# Shaping an antibody against a cyanovirin-N domain protein

Our target was a cyanovirin-N domain-containing protein from the Marasmiineae, a group of fungi. The site combined a helical stretch, where a phenylalanine sat among polar side chains, with strands and a loop that mixed aliphatic residues and glutamines.

Here is the target sequence: MKSTTTLLASILAFAVGAAVGDNCNVPLIYCGHSLIAKGKYQPQIDQCLFDNNHPTLDNGQSVLFGCIGGTNGVIQFLQDCGTGRCMDNGNGKNDTCF

And here is the antibody Fv we started from: VH: QVQLQHSGGGLEQPGGSLRISCAASGFTFRHYATSWVRQAPGKGLQWVSTISGRGGRTHYADSVRGRFTVSRDTSKNMVYLQMNSLRVEDTALYYCVKGGSALKFWGQGTLVTVSS VL: DIQMTQSPATLSVSPGETVTLSCRASQSDLYFKAWYRHKAGQAPMILVSGLLRRESGAPARFSGSGYGTEFTLTITSLQSEDFAVYYCLQSSGDLKTFGQGTKVEVK

Modelled complex:
């Protein structure tokens, strides 16, 4: 079908991401520590921090990431809350800085 | 602080090739994701291409895919845009931009002119 | 493909006025947003980003707001340097889309 054909190149780029165990939910926002608890997100977190030249004092646990979705649960860097200042607000809700 | 130095702009004919480059300094880490953004005369900003920091994965706007190649030399903190099969509509000021998602750190740009 | 539509295309205002610029995305499930001020002859300057938080170095008169497909930039008390073109951006991983621009010019 057309969606399969259209996504083949894009899916291959995202499908290589071995960092996605349990998929995050679009369009939720997650603390790094919430993603780590959810699945094997540390490699994606590291890539996001690296791409943004962002120090990794706590392995990105206090950084907010947006769930972009797809079959691999791709994430993107949004905001650093500061160490210990990222709150997991529970299932179905966006995490926030405090 | 962050410094982005452009080089390699100039004049080419349609169908020709040109390579432009960007040198970065003042970063704490040398593997920032880098984007190229251009602005044609009288037009708005247009994203062209991105190379990720680690892994070096590349992405391209539809208008340049297959003609342009982004690459880097991390030992020299350099990013390159190889532009092949140039068209008149590729005429623009080309910015090298670092900052991942935010496109935060912009160079001053280098002019590429494509005309007969 | 994400489409980004800015409004208005051109805005004629006097110094000291407060204005709101709008951007609408064709897709609602992306959170990363940004606004840029682009003065002729200079590189674009980022004003707000991510969850529309003001960037360090951006004047306090700039603020971002919005949810879903629509987001705004508000500029209180326009200064002479604010007569420029403004661009919104939405980012999806490594893919980025700018709006077409809003020109803010002196009345």

Numbering runs sequentially along each chain, and antibody residues are labelled heavy or light. Every structure and effect I describe came from computational prediction and scoring of the interface, and none was measured.

At the start, the heavy chain faced the target's helical side, around Gln47, Phe50, Asp51, Asn52 and Asn53. The light chain faced target Pro27, Ile29, Gln76, Leu78 and Gln79. Each round made substitutions in the best design so far, which I'll call the parent.

## Round 1

We began with heavy Gly99→Lys + light Tyr31→Lys. The glycine, in CDR-H3, grazed target Asp51. The tyrosine, in CDR-L1, lay against target Pro27, Ile29 and Leu78 and hydrogen-bonded to the Pro27 backbone.

The pair ranked worse than the parent and was dropped. It gave no reliable pose, so I can only infer that a charge suited that hydrophobic patch poorly, or that a long side chain crowded CDR-H3.

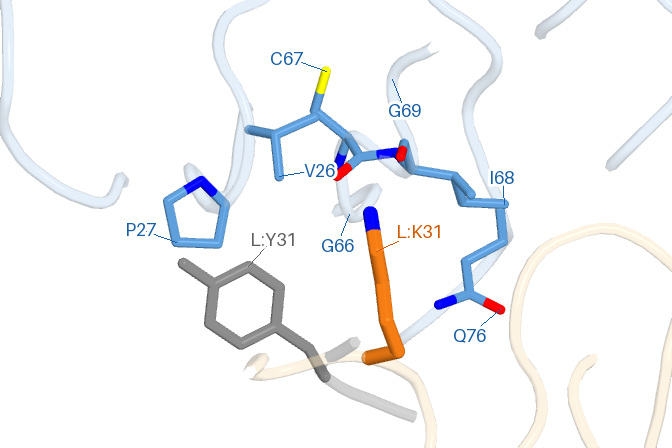
Light Tyr31→Lys is overlaid on the parent's pose, with the old side chain gray, the new one orange, and target residues including Pro27 and Ile68 blue. In every panel, a dashed line is a polar contact in that particular model; only those that persist from model to model count as bonds in the text.

## Round 2

Next came heavy Gly53→Glu, at a CDR-H2 position just within reach of target Gln47 and Asp51.

The predicted effect was negative, and we kept the glycine. The complex could not be modelled with confidence. Lack of room is a plausible cause, perhaps compounded by repulsion from target Asp51.

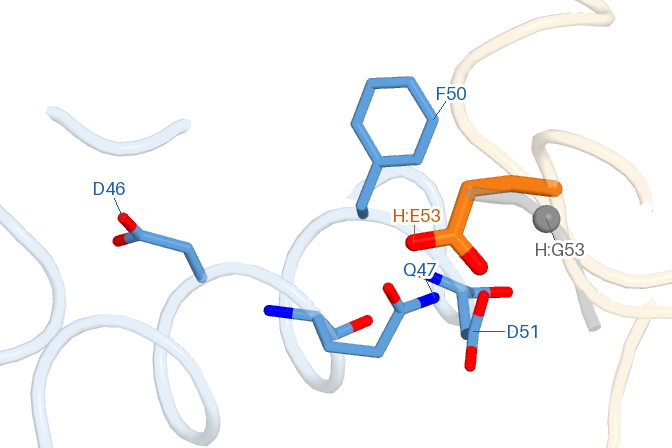
Heavy Gly53→Glu is overlaid on the parent's pose beside target Asp46, Gln47, Phe50 and Asp51.

## Round 3

What about a residue with no consistent target contact? Heavy Arg57→Tyr changed one in CDR-H2.

It came out behind in the prediction and was set aside. The pose became uncertain, and the contacts don't tell us why.

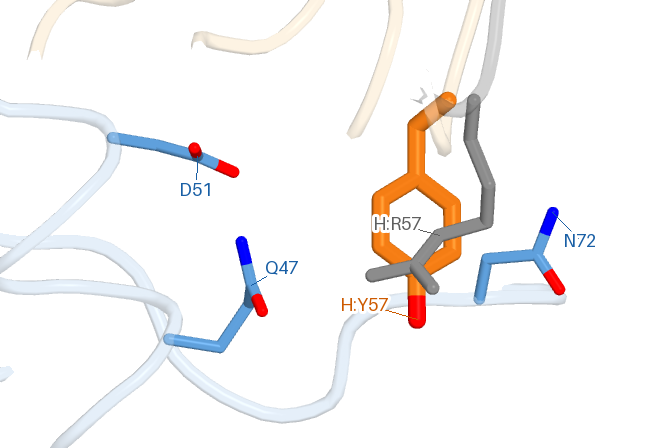
Heavy Arg57→Tyr appears with target Gln47, Asp51 and Asn72.

## Round 4

We moved to light Arg53→Thr + light Ser91→Thr. The CDR-L2 arginine rested on target Gln79, while the CDR-L3 serine brushed target Gln76.

This was predicted to impair binding, so the parent stayed. No dependable pose emerged. Threonine may have been too short to cover target Gln79, or its branch may have fitted poorly in CDR-L3.

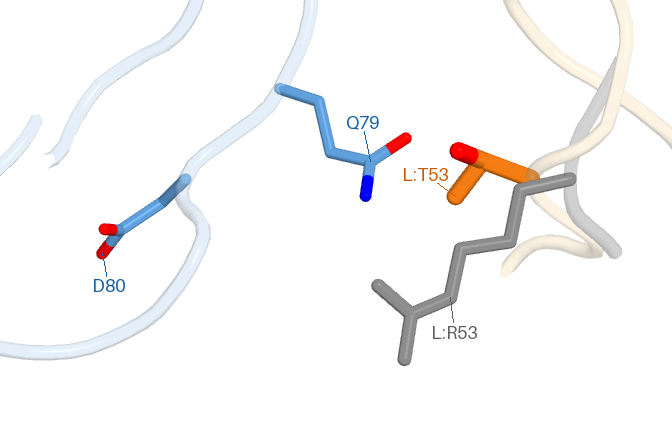
Light Arg53→Thr is placed on the parent's pose near target Gln79 and Asp80.

## Round 5

Here we had heavy Thr28→Leu + light Tyr31→Lys. The CDR-H1 threonine made no lasting contact, and the tyrosine, you'll recall, lay on target Pro27, Ile29 and Leu78.

The variant ranked worse and was discarded, without a trustworthy pose. Both designs with lysine at light 31 had now fallen behind, which cast suspicion on it, although it was never tested alone.

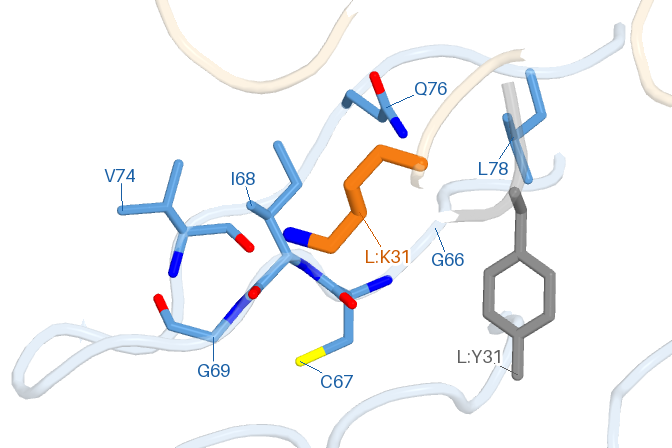
Light Tyr31→Lys is placed on the parent's pose near target Ile68, Gln76 and Leu78.

## Round 6

Heavy Ala33→Lys + light Gly93→Tyr enlarged two small residues. The CDR-H1 alanine sat against target Asp51, and the CDR-L3 glycine skimmed target Ile68 and Gln76.

Together they were expected to hurt binding, and neither was kept. The antibody could not be placed reliably. Lysine near aspartate sounds attractive, but either position may have lacked the space.

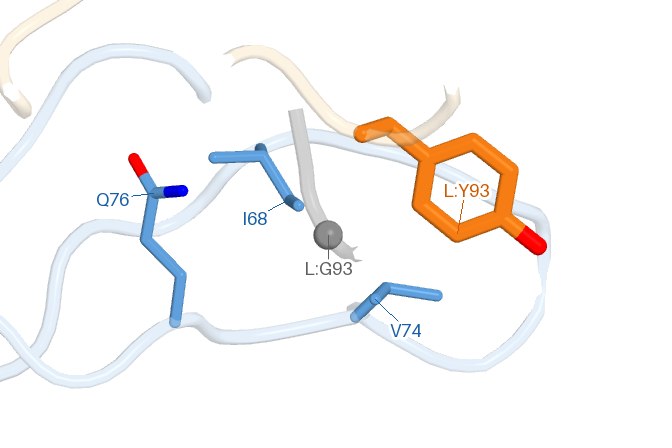
Light Gly93→Tyr is shown with target Ile68, Val74 and Gln76.

## Round 7

Then came heavy His31→Lys + light Tyr31→Phe. The CDR-H1 histidine leaned on target Phe50. The tyrosine hydrogen-bonded to the target's Pro27 backbone, and this substitution kept its ring while removing its hydroxyl.

The design ranked far better and became the parent. Heavy Lys31 made a backbone hydrogen bond with target Gln47. Heavy Phe27 and Arg30 settled against target Phe50, and heavy Lys98 bonded to that residue's backbone, while heavy Tyr32 and Arg54 lost packing. Light Phe31 only grazed target Gln76 and Leu78. I read this as a resettling of the interface, which either substitution could have driven.

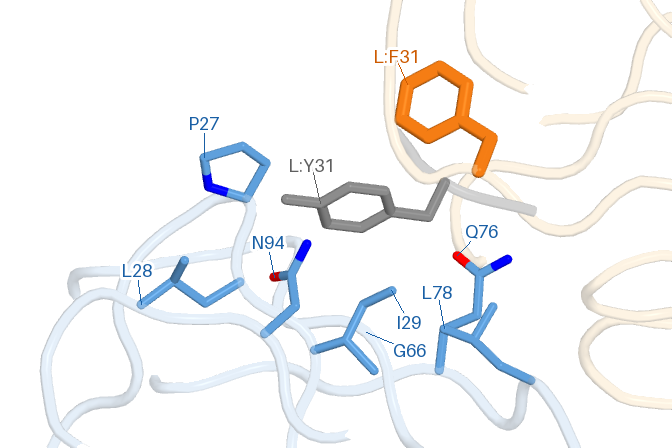
Light Tyr31→Phe is shown among target Pro27, Ile29, Gln76 and Leu78.

## Round 8

On that parent we saw heavy Arg30→Tyr + heavy Arg57→Met. The first arginine, in CDR-H1, lay against target Phe50, and the second just reached target Val74.

The predicted effect was negative, so both arginines stayed. Neither replacement held a contact. Heavy Phe27 left target Phe50, and heavy Lys98 traded its bond there for packing on target Asn53. A looser hold around Phe50 may explain the decline.

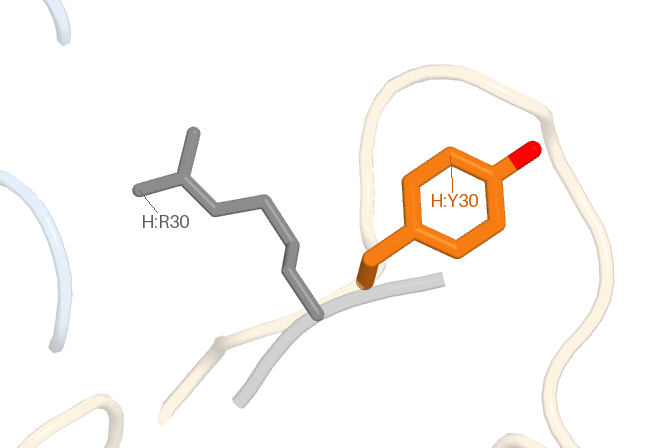
Heavy Arg30→Tyr is shown with the parent overlaid on the new pose and no target residue near enough to draw.

## Round 9

The next pair was heavy Ser101→Gly + light Gly50→Asp. The CDR-H3 serine touched target Phe77 and hydrogen-bonded to its backbone. The CDR-L2 glycine lay at the edge of target Leu78.

This came out far behind in the prediction and was rejected. With no credible pose to inspect, I see two suspects: the lost serine hydroxyl, and a carboxylate placed beside a hydrophobic leucine.

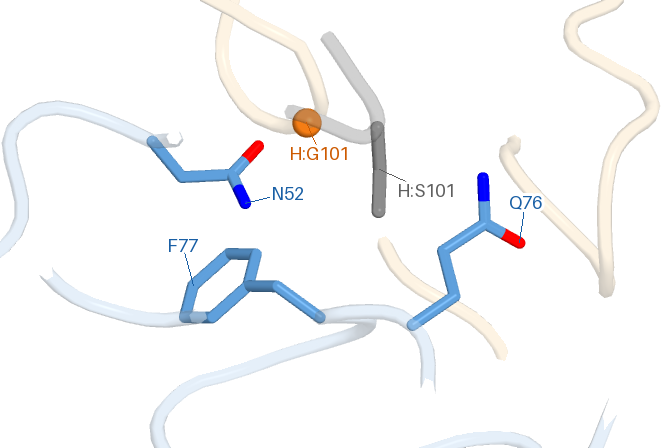
Heavy Ser101→Gly appears with target Asn52, Gln76 and Phe77.

## Round 10

Light Leu51→Lys stood alone, replacing a CDR-L2 residue that rested on target Gln79.

It ranked worse, and leucine remained. The lysine did lie against target Leu78 and pair with its backbone, and the heavy chain gained contacts with target Phe50 and Asn53. But heavy Phe27 and Arg30 came off Phe50, and heavy Arg54 lost its packing on target Gln47. That mixed exchange doesn't settle the cause, though putting a charge beside Leu78 may have been costly.

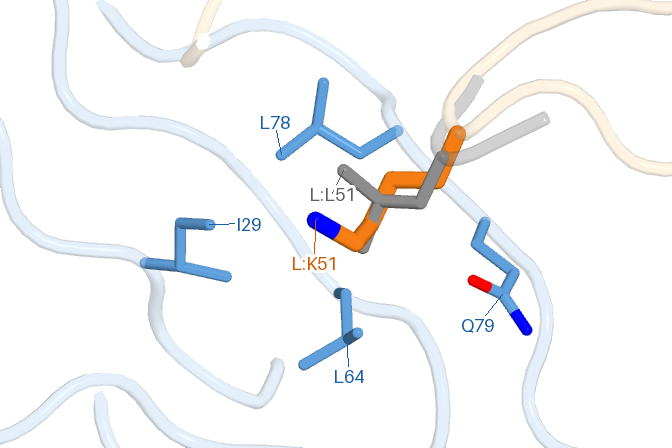
Light Leu51→Lys is drawn with target Ile29, Leu64, Leu78 and Gln79.

## Round 11

Heavy Thr34→Ser + light Phe31→Tyr trimmed a CDR-H1 residue with no regular contact and restored the hydroxyl to a ring that brushed target Gln76 and Leu78.

The predicted effect was strongly negative, and the parent stood. The serine made no steady contact, and the tyrosine only skimmed target Ile68, Gln76 and Leu78. Despite some gains nearby, heavy Lys31 and Ala33 lost backbone hydrogen bonds to target Gln47 and Asp51, respectively. Together with round 7, this suggested that the hydroxyl was unwelcome, though the serine could have contributed.

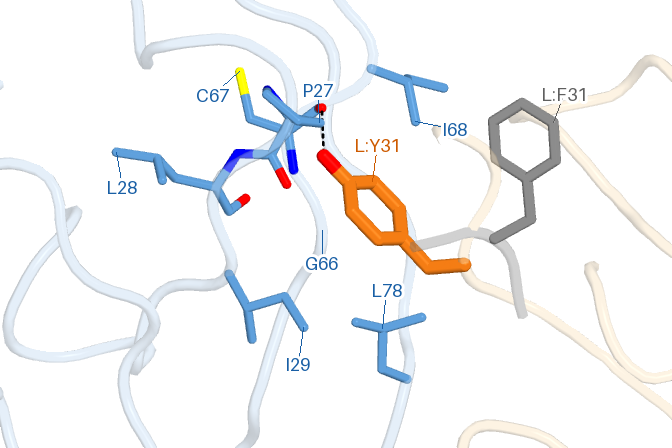
Light Phe31→Tyr is drawn among target Pro27, Ile29, Ile68 and Leu78.

## Round 12

Two glycines changed in heavy Gly53→Arg + light Gly93→Asn. The heavy one lightly touched target Gln47 and Asp51, and the light one now made a backbone hydrogen bond with target Gln76.

The pair ranked far worse and was dropped. Its pose was unresolved. Designs with either charge at heavy 53 had now lost, pointing toward size or backbone shape as the constraint. The same may have held at light 93.

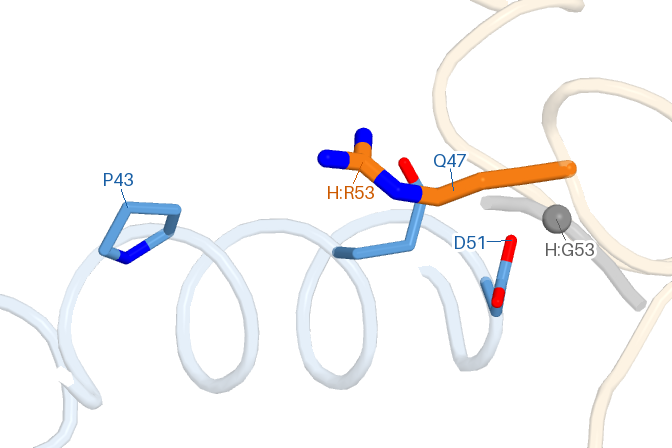
Heavy Gly53→Arg is overlaid on the parent's pose near target Pro43, Gln47 and Asp51.

## Round 13

Heavy Ala102→Asn put an amide on a CDR-H3 residue that had only grazed target Asn52.

It was predicted to improve binding, and we carried it forward. The asparagine nestled against target Asn52 and made backbone hydrogen bonds with Asn52 and Asn53. CDR-H2 gained backbone bonds to target Gln47 and Asp51, while heavy Lys31 replaced heavy Phe27 and Arg30 on target Phe50. Here the credit belonged to one substitution, probably because a compact polar side chain complemented this asparagine-rich stretch.

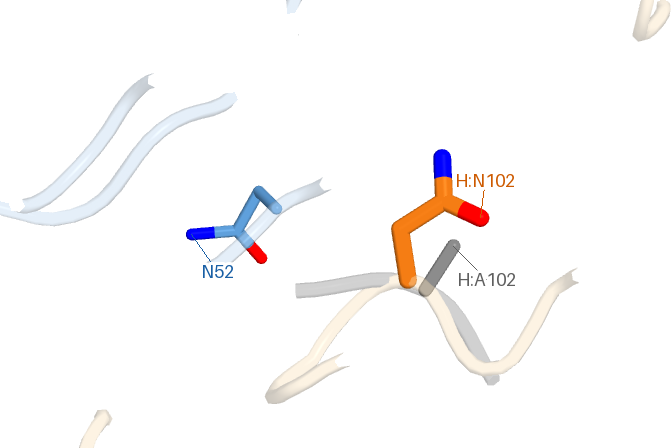
Heavy Ala102→Asn is shown beside target Asn52, with the parent overlaid on the new pose.

## Round 14

Now consider light Asp29→Leu + light Ser92→Asn. The CDR-L1 aspartate had no stable contact, and the CDR-L3 serine skimmed target Ile68 and Gln76.

This pair came out ahead in the prediction and joined the parent. Yet the leucine found no steady partner, the asparagine kept the same faint contacts, and heavy Gly53 lost its backbone bond to target Asp51. The contacts left this gain unexplained.

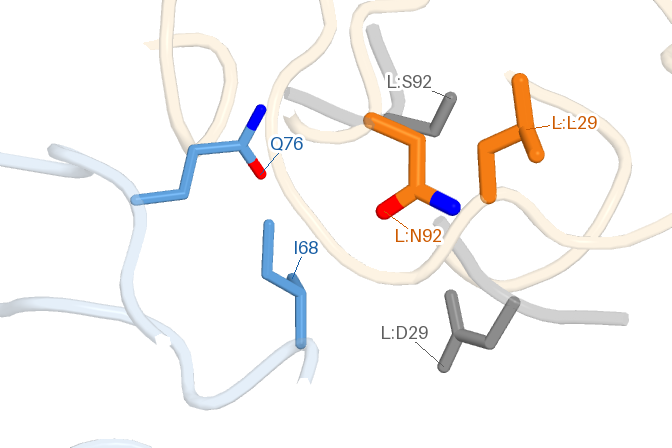
Light Asp29→Leu + light Ser92→Asn is shown with target Ile68 and Gln76.

## Round 15

We turned to light Phe32→Tyr + light Arg53→Ile. The CDR-L1 phenylalanine lay on target Gln76 and made a backbone hydrogen bond with it, while the arginine rested on target Gln79.

The combination was expected to help binding, and both substitutions were kept. Tyrosine still covered Gln76, without that bond, and isoleucine still covered Gln79. So light 53 apparently needed no charge. Isoleucine may have supplied nonpolar surface that threonine lacked in round 4, but neither was tried alone.

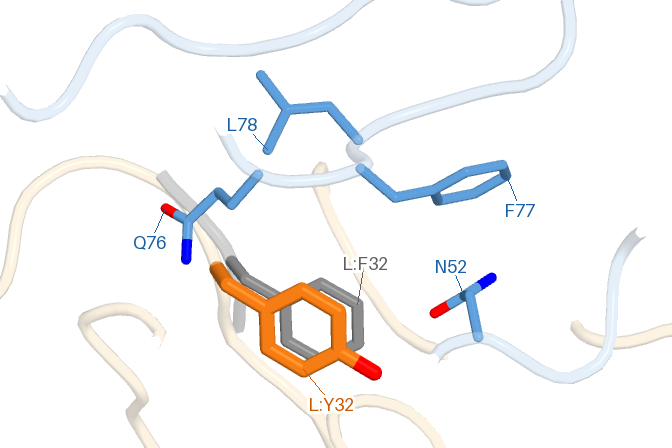
Light Phe32→Tyr appears with target Asn52, Gln76, Phe77 and Leu78.

## Round 16

Light Leu29→Phe + light Gly50→Leu added hydrophobic bulk. The old leucine had no persistent contact, and the glycine just reached target Leu78.

The variant ranked far worse and was not kept. Light Phe29 made no steady contact, while light Leu50 pressed against target Phe77 and Leu78. Meanwhile, light Leu51 lost its backbone pairing with Leu78, and light Phe31 came off target Ile29 and Cys67. The new leucine may have acted as a wedge, gaining contact at its neighbours' expense.

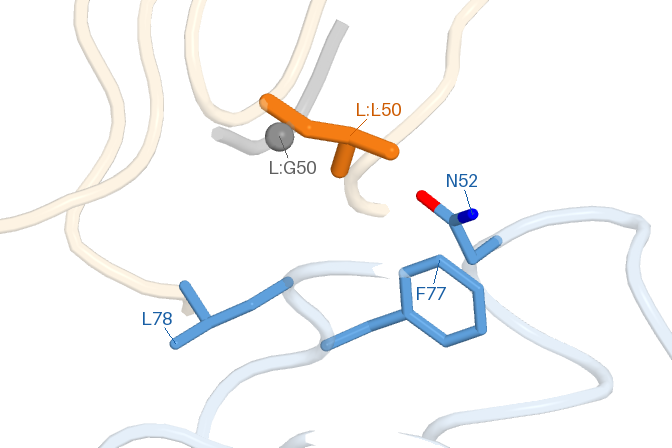
Light Gly50→Leu is drawn beside target Asn52, Phe77 and Leu78.

## Round 17

Next was light Leu51→Pro + light Ser91→Gly. The leucine lay against target Leu78, bonded backbone to backbone, and the serine made a backbone hydrogen bond with target Gln76.

Binding was predicted to be greatly impaired, so we stayed with the parent. No convincing pose remained. Proline has no backbone NH to donate and could have disrupted the pairing, while glycine might have loosened CDR-L3.

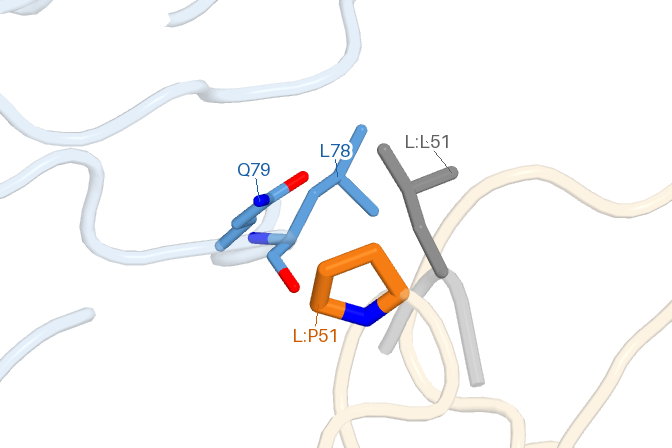
Light Leu51→Pro is placed on the parent's pose beside target Leu78 and Gln79.

## Round 18

Heavy Lys31→Trp + light Tyr32→Trp changed residues that rested on target Phe50 and Gln76, respectively.

This ranked worse, leaving the parent in place. Each tryptophan kept the same partner, but heavy Asn102 lost its backbone pairing with target Asp51. The larger rings may have nudged CDR-H3 out of position.

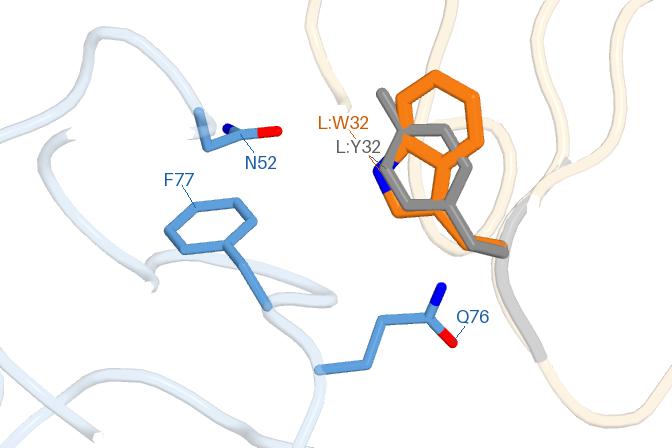
Light Tyr32→Trp is shown with target Asn52, Gln76 and Phe77.

## The resulting design

The best design came from round 15 and ranked far better than the start, with a confidently predicted interface. It carried heavy His31→Lys + Ala102→Asn, and light Asp29→Leu + Tyr31→Phe + Phe32→Tyr + Arg53→Ile + Ser92→Asn.

Here is its sequence: VH: QVQLQHSGGGLEQPGGSLRISCAASGFTFRKYATSWVRQAPGKGLQWVSTISGRGGRTHYADSVRGRFTVSRDTSKNMVYLQMNSLRVEDTALYYCVKGGSNLKFWGQGTLVTVSS VL: DIQMTQSPATLSVSPGETVTLSCRASQSLLFYKAWYRHKAGQAPMILVSGLLIRESGAPARFSGSGYGTEFTLTITSLQSEDFAVYYCLQSNGDLKTFGQGTKVEVK

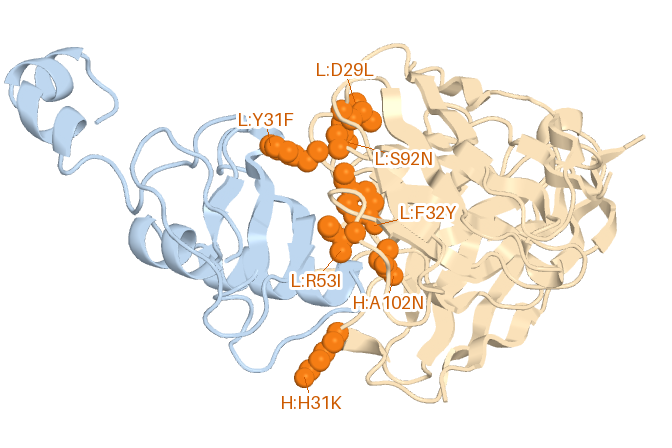
The whole final complex shows the target in pale blue and the antibody in pale orange, with side chains that differ from the start as orange spheres.

## What this target wants

On the helical side, the predictions favored compact residues able to hydrogen-bond. Heavy Gly100, Ser101 and Asn102 paired with the backbone of target Asp51, and heavy Lys98, Ser101 and Asn102 engaged target Asn52 or Asn53. Asparagine at heavy 102 was the only gain shown in isolation. Around them, heavy Lys31 and Tyr32 covered target Phe50, heavy Ala33 met Asp51, and heavy Phe105 met Asn53.

On the strand side, they favored nonpolar packing alongside backbone bonds. Light 31 did best as phenylalanine, which ended up against target Pro27, Ile29, Gly66, Cys67, Ile68 and Leu78, with light Leu30 also on Ile68. Aliphatic light Leu51 and Ile53 covered target Leu78 and Gln79, while light Tyr32 and Ser91 held target Gln76.

As for what to avoid, the predictions went against lysine or tyrosine at light 31, lysine or proline at light 51, the paired tryptophans, and replacing heavy Arg57. Much of that evidence came from paired substitutions, so individual blame is tentative. They also favored keeping glycine at heavy 53 and 99 and light 50 and 93: every design that added a side chain there fell behind.